The target was a BRCT domain-containing protein from Rhodoferax.

Target sequence: MLSPKLLRILRSKSPFTEDQISQLTENDGWNWVYTNLSPRKQKQSGSEICFTGFGINDKAELSLKAAEAGLHVVGSVTKGLVFLCVGENPGYSKIAKAQDQNVQLLDAPQFLNLIETGELP

Starting nanobody sequence: EVQLVESGGGLVQAGGFLRLSCELRGSIFNLRAVAWFRQAPGKEREFVAGMNGDGNTFEFVKGRFTISRDNAKSTVYLQMSSLKPEDTAIYFCARAGGSFRDLLYDSFRYWGRGTQVTVSS

Backbone model:
Amino acid sequence: MLSPKLLRILRSKSPFTEDQISQLTENDGWNWVYTNLSPRKQKQSGSEICFTGFGINDKAELSLKAAEAGLHVVGSVTKGLVFLCVGENPGYSKIAKAQDQNVQLLDAPQFLNLIETGELP
Amino acid sequence: EVQLVESGGGLVQAGGFLRLSCELRGSIFNLRAVAWFRQAPGKEREFVAGMNGDGNTFEFVKGRFTISRDNAKSTVYLQMSSLKPEDTAIYFCARAGGSFRDLLYDSFRYWGRGTQVTVSS
């Protein structure tokens, strides 16, 4: 017998059927909630990506998509950078630094395919 | 294009074992959720086991079914033990699309065609 709050969350968010929800313990139900609905865990787990050569609006949209896919968006070529996504008007110093560090360079179509499929170019 | 191909189903006697495999095209982007669902005749499709982007698992058939993955082979497994006639169903592999790393109701965008598991008494 689950608490009303947990029932409401599981019915709206979980992949479980009503029969399955009725079989869950309170502890198992809250464990699912904490492991699958915690915003802080999603924000901190991903490989670093930097965007260069995009207009302000395009960069904001791409950055949001990257964060939603679990990547950590950074504003510069850090020592831990994994991807540099290069637009039409890139900063050449960022490209040179990324190449010196063997960072993987992507264009926007390659980036969008990466976050959709998980396949590296 | 993302494709999921299940295998390993078949006819097995009660108490037996099966390991289902789900091969995903290309590399598994380990930030995405994967799961197994099943559907018995006349019943709605139900969740069986899943692994979120952080590697945390949720296994509904406690103690009998275990989800695992092998990133080098781009393959997700469902190890089934102590099989019962009520486990008879078509088993489907699913993967989250977009940015979803979590086992949410609406995160699963890619589905295999399913593999039949039949457990005789």

All structures and binding effects here were computed and would need experiments to confirm them.

## Step 1: Positions 27, 95 and 110

Ser27Trp, Arg95Ser and Tyr110Thr were predicted to leave the binder about as able to bind as before. In CDR3, Arg95 lost its hydrogen bond to the target's Thr117 backbone, and faint contacts at binder positions 27 and 110 disappeared. Meanwhile, CDR1's Ile28 reached target Leu120. The lost contacts were perhaps minor or offset by this gain. The starting sequence remained the working design.

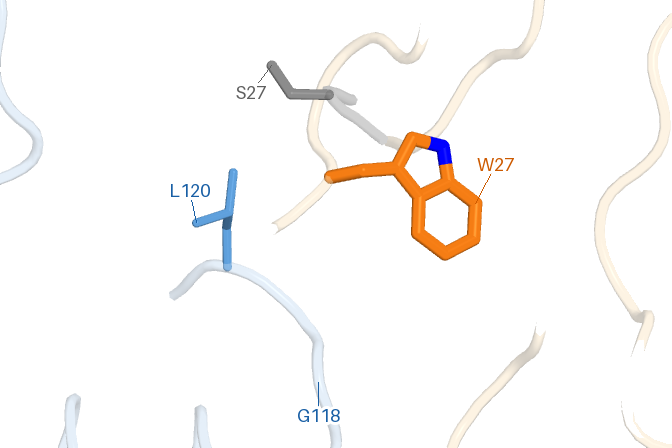
Ser27Trp near target Gly118 and Leu120, with the old side chain gray, the new one orange and target residues blue. In every panel, a dashed line is a polar contact in that particular model; the description keeps to bonds found in a majority of the models.

## Step 2: Positions 101, 103 and 105

Arg101Glu, Leu103Phe and Tyr105Pro: predicted binding deteriorated, and the swaps were dropped. The backbone of binder Leu103 had hydrogen-bonded to target Trp32 and Asn36, and that of binder Tyr105 to the target's Lys13 backbone. Proline lacks an amide hydrogen and restricts loop shape, so it may have disturbed this pairing, but the variant could not be placed reliably enough to tell.

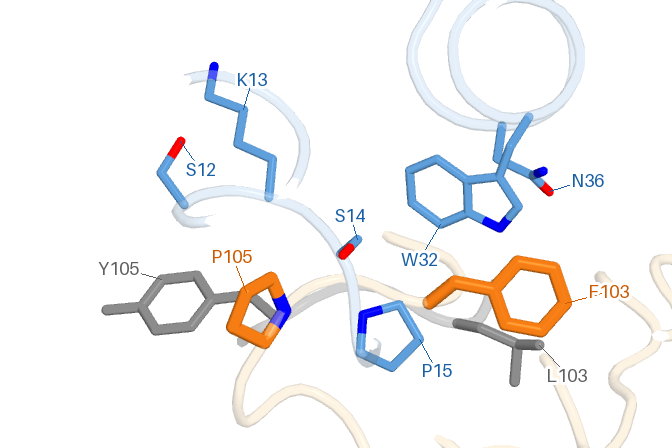
Leu103Phe and Tyr105Pro, with target Lys13, Pro15, Trp32 and Asn36.

## Step 3: Position 102

With Asp102Tyr introduced, the modelled affinity rose. Both side chains at this CDR3 position lay against target Asn36, but CDR2's Asn52 now also hydrogen-bonded to that residue. The aromatic ring may have helped seat the two loops around it. Tyr102 entered the working design.

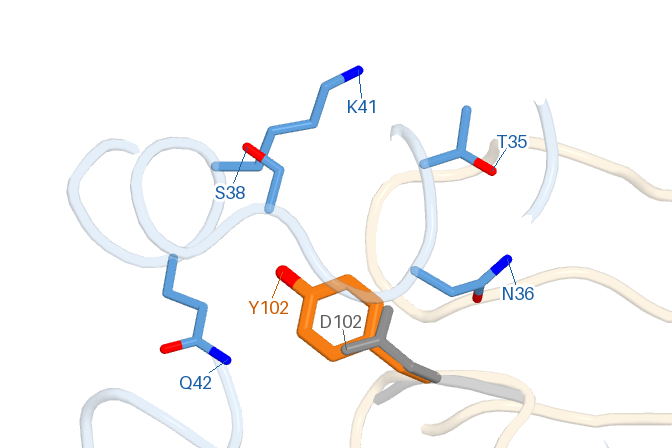
Asp102Tyr, with target Thr35, Asn36, Lys41 and Gln42.

## Step 4: Positions 52, 104 and 110

Asn52Gly, Leu104Phe and Tyr110Phe were assessed against the working design, and predicted binding was judged far worse. Glycine erased Asn52's hydrogen bonds to target Thr35 and Asn36, while Phe110, lacking a hydroxyl, lost the bond to target Glu116. Binder residue 104 moved from target Trp32 to Leu37, and the binder's Phe29 and Phe58 also lost contacts. The missing hydrogen bonds were a plausible cause, though no swap was isolated. None was kept.

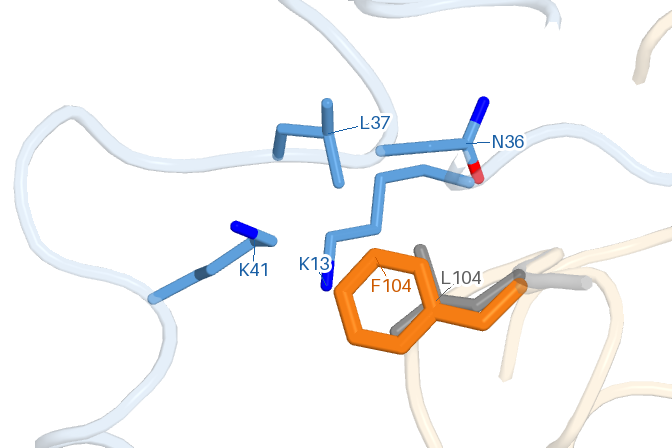
Leu104Phe near target Lys13, Asn36 and Leu37, with the old binder laid onto the new pose.

## Step 5: Positions 104, 105 and 107

For predicted binding, the combination of Leu104Ile, Tyr105Arg and Ser107Asn was beneficial. Arg105 preserved the backbone pairing with target Lys13, added hydrogen bonds to the target backbone at Arg11, Ser12 and Ser14, and rested against Pro15. Arginine's many donors suit exposed carbonyls, which made it a likely but unproven contributor. Ile104 exchanged target Trp32 for Leu37, and Asn107 made no lasting contact. All three were carried forward.

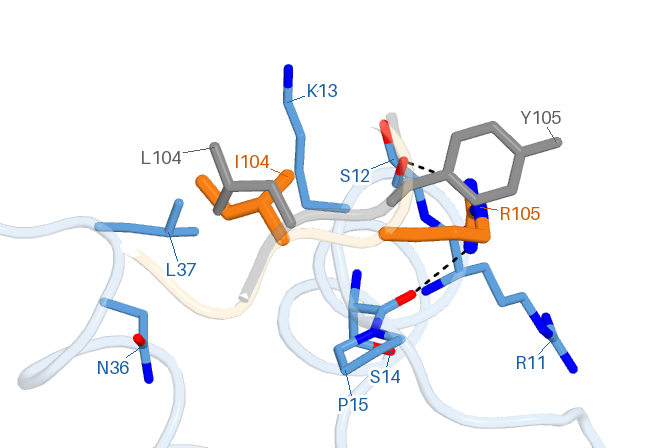
Tyr105Arg and Leu104Ile, with target Arg11 through Pro15 and Leu37.

## Step 6: Positions 32 and 102

The Arg32Asn and Tyr102Gly variant was expected to bind about as well as the working design. CDR1 lost its hydrogen bond to the target's Ile115 backbone, and Gly102 only grazed target Asn36. Despite the earlier gain from tyrosine, its ring seemed dispensable in this setting, for reasons the contacts did not reveal. Neither swap was adopted.

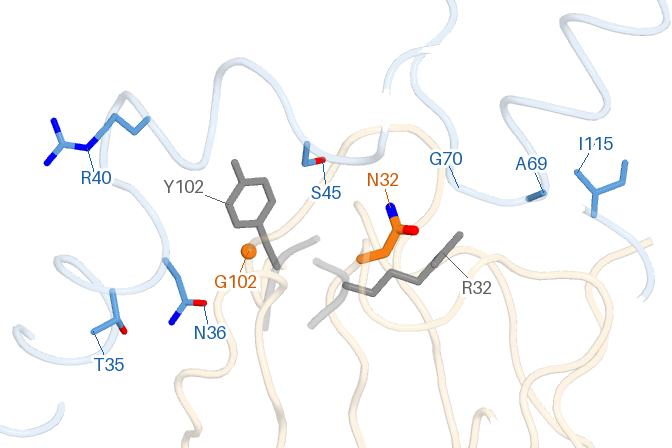
Tyr102Gly and Arg32Asn, with target Asn36, Ala69 and Ile115.

## Step 7: Positions 28, 32 and 109

Ile28Leu, Arg32Glu and Arg109Leu: computed binding held steady. Leu28 stayed against target Leu114 and Leu120 and reached Phe83, but gave up a backbone bond with target Gly118. Glu32 lost the bond to target Ile115, while Leu109 met target Ala69. New nonpolar contacts may have balanced the missing polar ones. The working design stayed as it was.

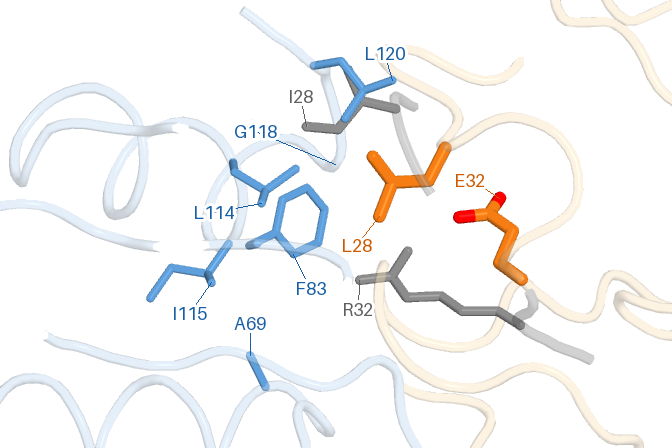
Ile28Leu and Arg32Glu, with target Phe83, Leu114, Ile115 and Leu120.

## Step 8: Positions 52, 58 and 95

With Asn52Tyr, Phe58Gln and Arg95Gln introduced, predicted affinity fell sharply. CDR2's Phe58 had nestled among target Phe16, Leu24, Asp28 and Trp32, whereas glutamine merely brushed Trp32. Tyr52 still bonded to target Asn36 but not Thr35, Gln95 lost a bond to the target's Glu116 backbone, and the binder shifted. Replacing a ring with a polar amide on a largely hydrophobic patch probably contributed. The set was discarded.

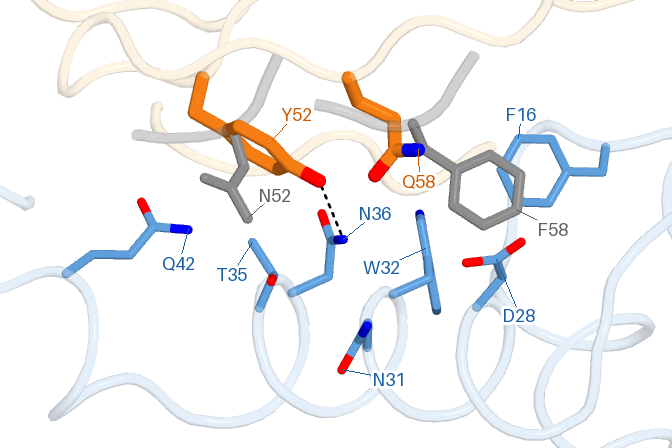
Asn52Tyr and Phe58Gln, with target Phe16, Trp32, Thr35 and Asn36.

## Step 9: Position 58

Phe58Lys alone was harmful to modelled binding and was not kept. Lysine retained contact with target Phe16 but lost Leu24, Asp28 and Trp32, and the binder's framework Glu46 parted from target Gln20. A flexible, charged chain apparently could not replace the broad aromatic surface, even with an acidic target residue nearby.

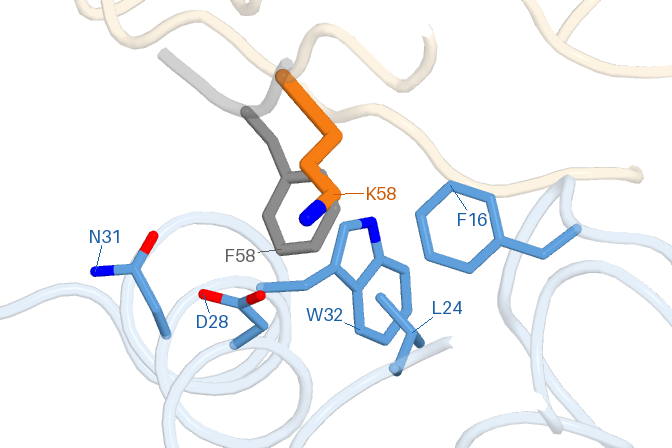
Phe58Lys, with target Phe16, Leu24, Asp28 and Trp32.

## Step 10: Positions 31, 99 and 102

Compared with the working design, the Leu31Asn, Ser99Gly and Tyr102Asn variant was judged equivalent in predicted binding. Binder Leu31 and Ser99 had little contact to lose. Asn102 stayed against target Asn36 and bonded to its backbone, perhaps compensating as binder Asn52 lost its own bond to that residue. The swaps were set aside.

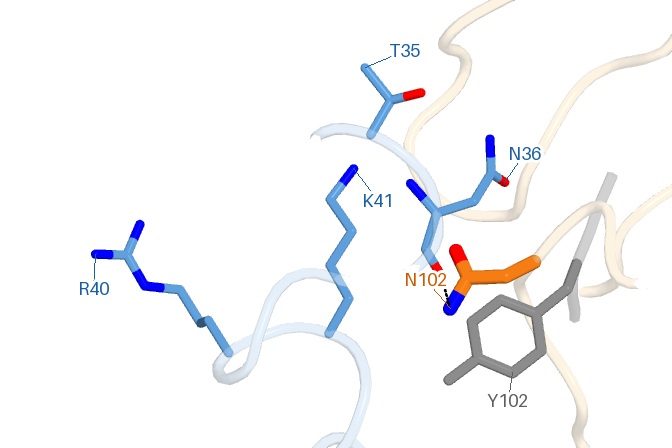
Tyr102Asn, with target Thr35, Asn36, Arg40 and Lys41.

## Step 11: Positions 101, 103 and 105

Arg101Asn, Leu103Met and Arg105Trp were predicted to leave the binder far less able to bind. Trp105 still lay against target Pro15, but the hydrogen bonds to target Arg11 through Ser14 vanished. Met103 lost the backbone bonds to target Trp32 and Asn36, showing that side-chain swaps can undo main-chain contacts. These losses seemed to outweigh new contacts with target Gln42 and Ser47, and the variant was rejected.

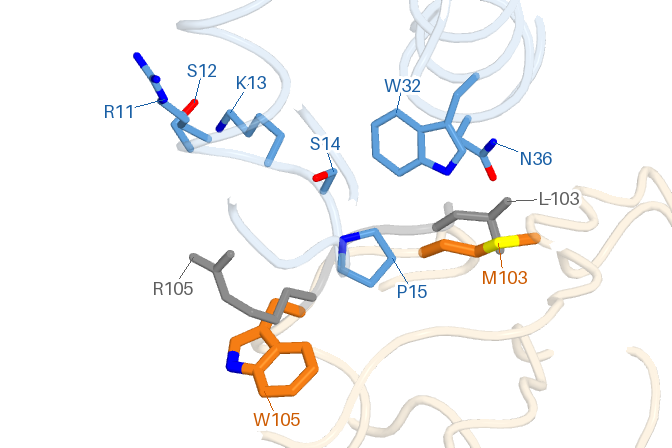
Arg105Trp and Leu103Met, with target Arg11 through Pro15, Trp32 and Asn36.

## Step 12: Position 27

Ser27Asp: modelled binding was essentially unchanged. This CDR1 serine had skimmed target Thr117 and Gly118, and aspartate skimmed only Gly118. Together with the tryptophan in step 1, this suggested a tolerant position at the rim. The working design kept serine.

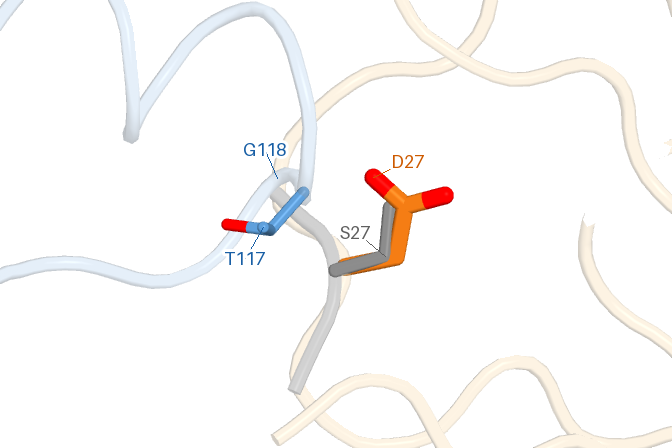
Ser27Asp, with target Thr117 and Gly118.

## Step 13: Positions 95 and 100

With Arg95Leu and Phe100Arg introduced, computed affinity rose, and both joined the working design. Neither new CDR3 side chain held a steady contact with the target. Arg95's bond to the target's Glu116 backbone disappeared, as did the contacts of binder Val2 and Phe29 with target Thr117 and Leu114, respectively. These changes did not explain the gain.

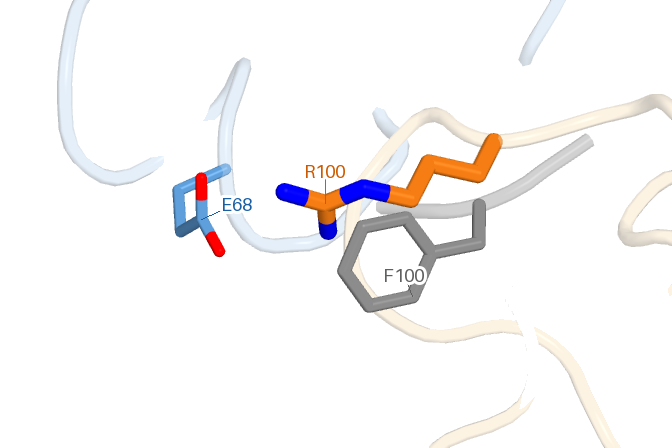
Phe100Arg, with target Glu68.

## Step 14: Positions 99 and 100

Ser99Tyr and Arg100Lys were weighed against the working design, and predicted binding was judged comparable. Ser99 had touched target Gln44, whereas tyrosine lay against target Leu71. Lys100 conserved the positive charge and only brushed target Ala69. Trading one contact for another apparently added little, and neither swap was retained.

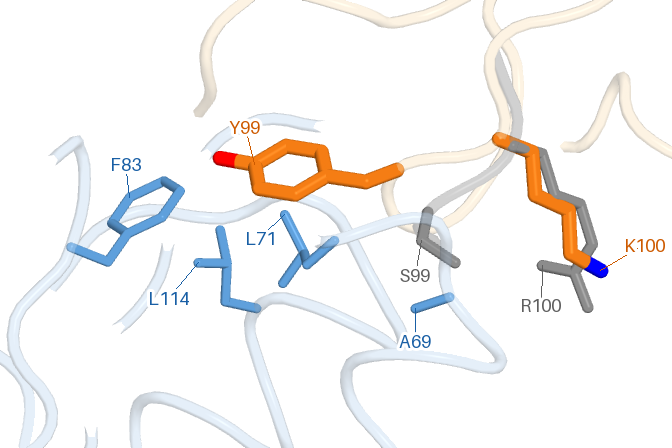
Ser99Tyr and Arg100Lys near target Ala69 and Leu71, with the old binder laid onto the new pose.

## Step 15: Positions 28, 100 and 103

For predicted binding, Ile28Asn, Arg100Asp and Leu103Gly together were harmful. Asn28 gained a bond to the target's Ile115 backbone, but Gly103 lost the backbone bonds to target Trp32 and Asn36. The binder's Phe58 and Arg105 also shed contacts. Glycine may have loosened CDR3, although the charge reversal at binder position 100 could also have mattered. The swaps were dropped.

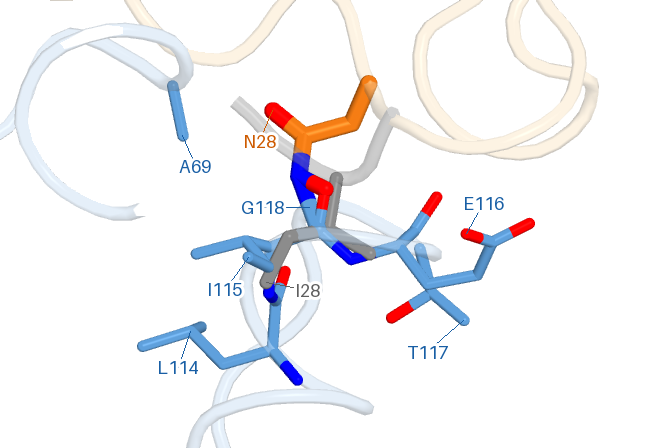
Ile28Asn near target Leu114 through Gly118, with the old binder laid onto the new pose.

## Step 16: Positions 58, 99 and 102

Phe58Ala, Ser99Gly and Tyr102Glu were expected to leave the binder much less able to bind. Alanine lost nearly all the packing of Phe58, Gly99 left target Gln44, and Glu102 met target Leu37 instead of Asn36 and Lys41. The binder shifted, and its Asp54 lost a salt bridge to target Lys41. The result fitted the other losses of Phe58, without isolating that swap, and none was kept.

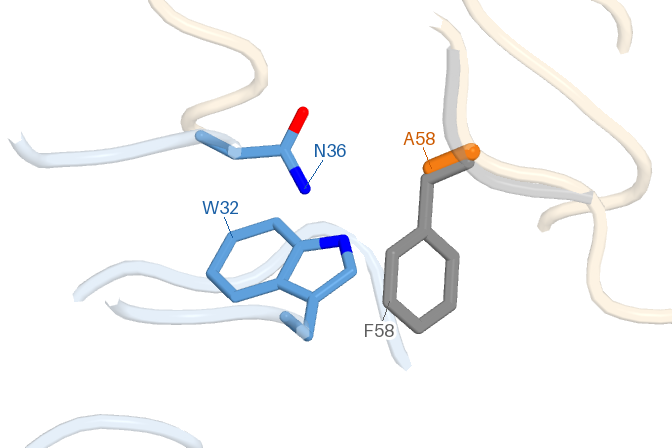
Phe58Ala near target Trp32 and Asn36, with the old binder laid onto the new pose.

## The design and the target's preferences

The best design was the one from step 13, carrying Arg95Leu, Phe100Arg, Asp102Tyr, Leu104Ile, Tyr105Arg and Ser107Asn. It was predicted to bind far better than the start, with moderate confidence in the modelled interface.

Final sequence: EVQLVESGGGLVQAGGFLRLSCELRGSIFNLRAVAWFRQAPGKEREFVAGMNGDGNTFEFVKGRFTISRDNAKSTVYLQMSSLKPEDTAIYFCALAGGSRRYLIRDNFRYWGRGTQVTVSS

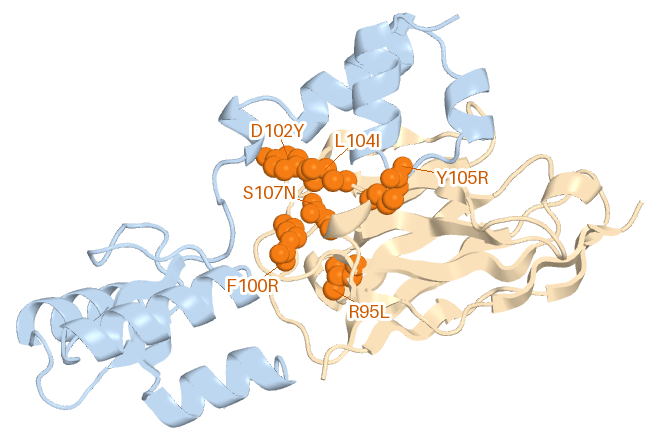
The whole final complex, with the target pale blue, the binder pale orange and side chains that differ from the start as orange spheres.

The predictions favored an aromatic ring at binder position 58, against target Phe16, Leu24 and Trp32. The binder's framework Phe37, Phe47 and Phe60 extended that contact around target Pro15 and Phe16, though they were never varied. In CDR3, the favored residues were Leu103, with its backbone bonded to target Trp32 and Asn36, and Arg105, offering hydrogen bonds to the target backbone around Lys13. Binder Asn52 supplied a compact polar partner for target Thr35 and Asn36. Support for these last three came only from combined swaps.

Tyrosine at binder position 102 helped predicted binding but later appeared replaceable, and Leu95 with Arg100 helped as a pair for unclear reasons. No variant with a CDR1 swap improved on the working design. The predictions argued against small, polar or charged replacements for binder Phe58, against giving up Asn52 or Leu103, and against proline or tryptophan at position 105.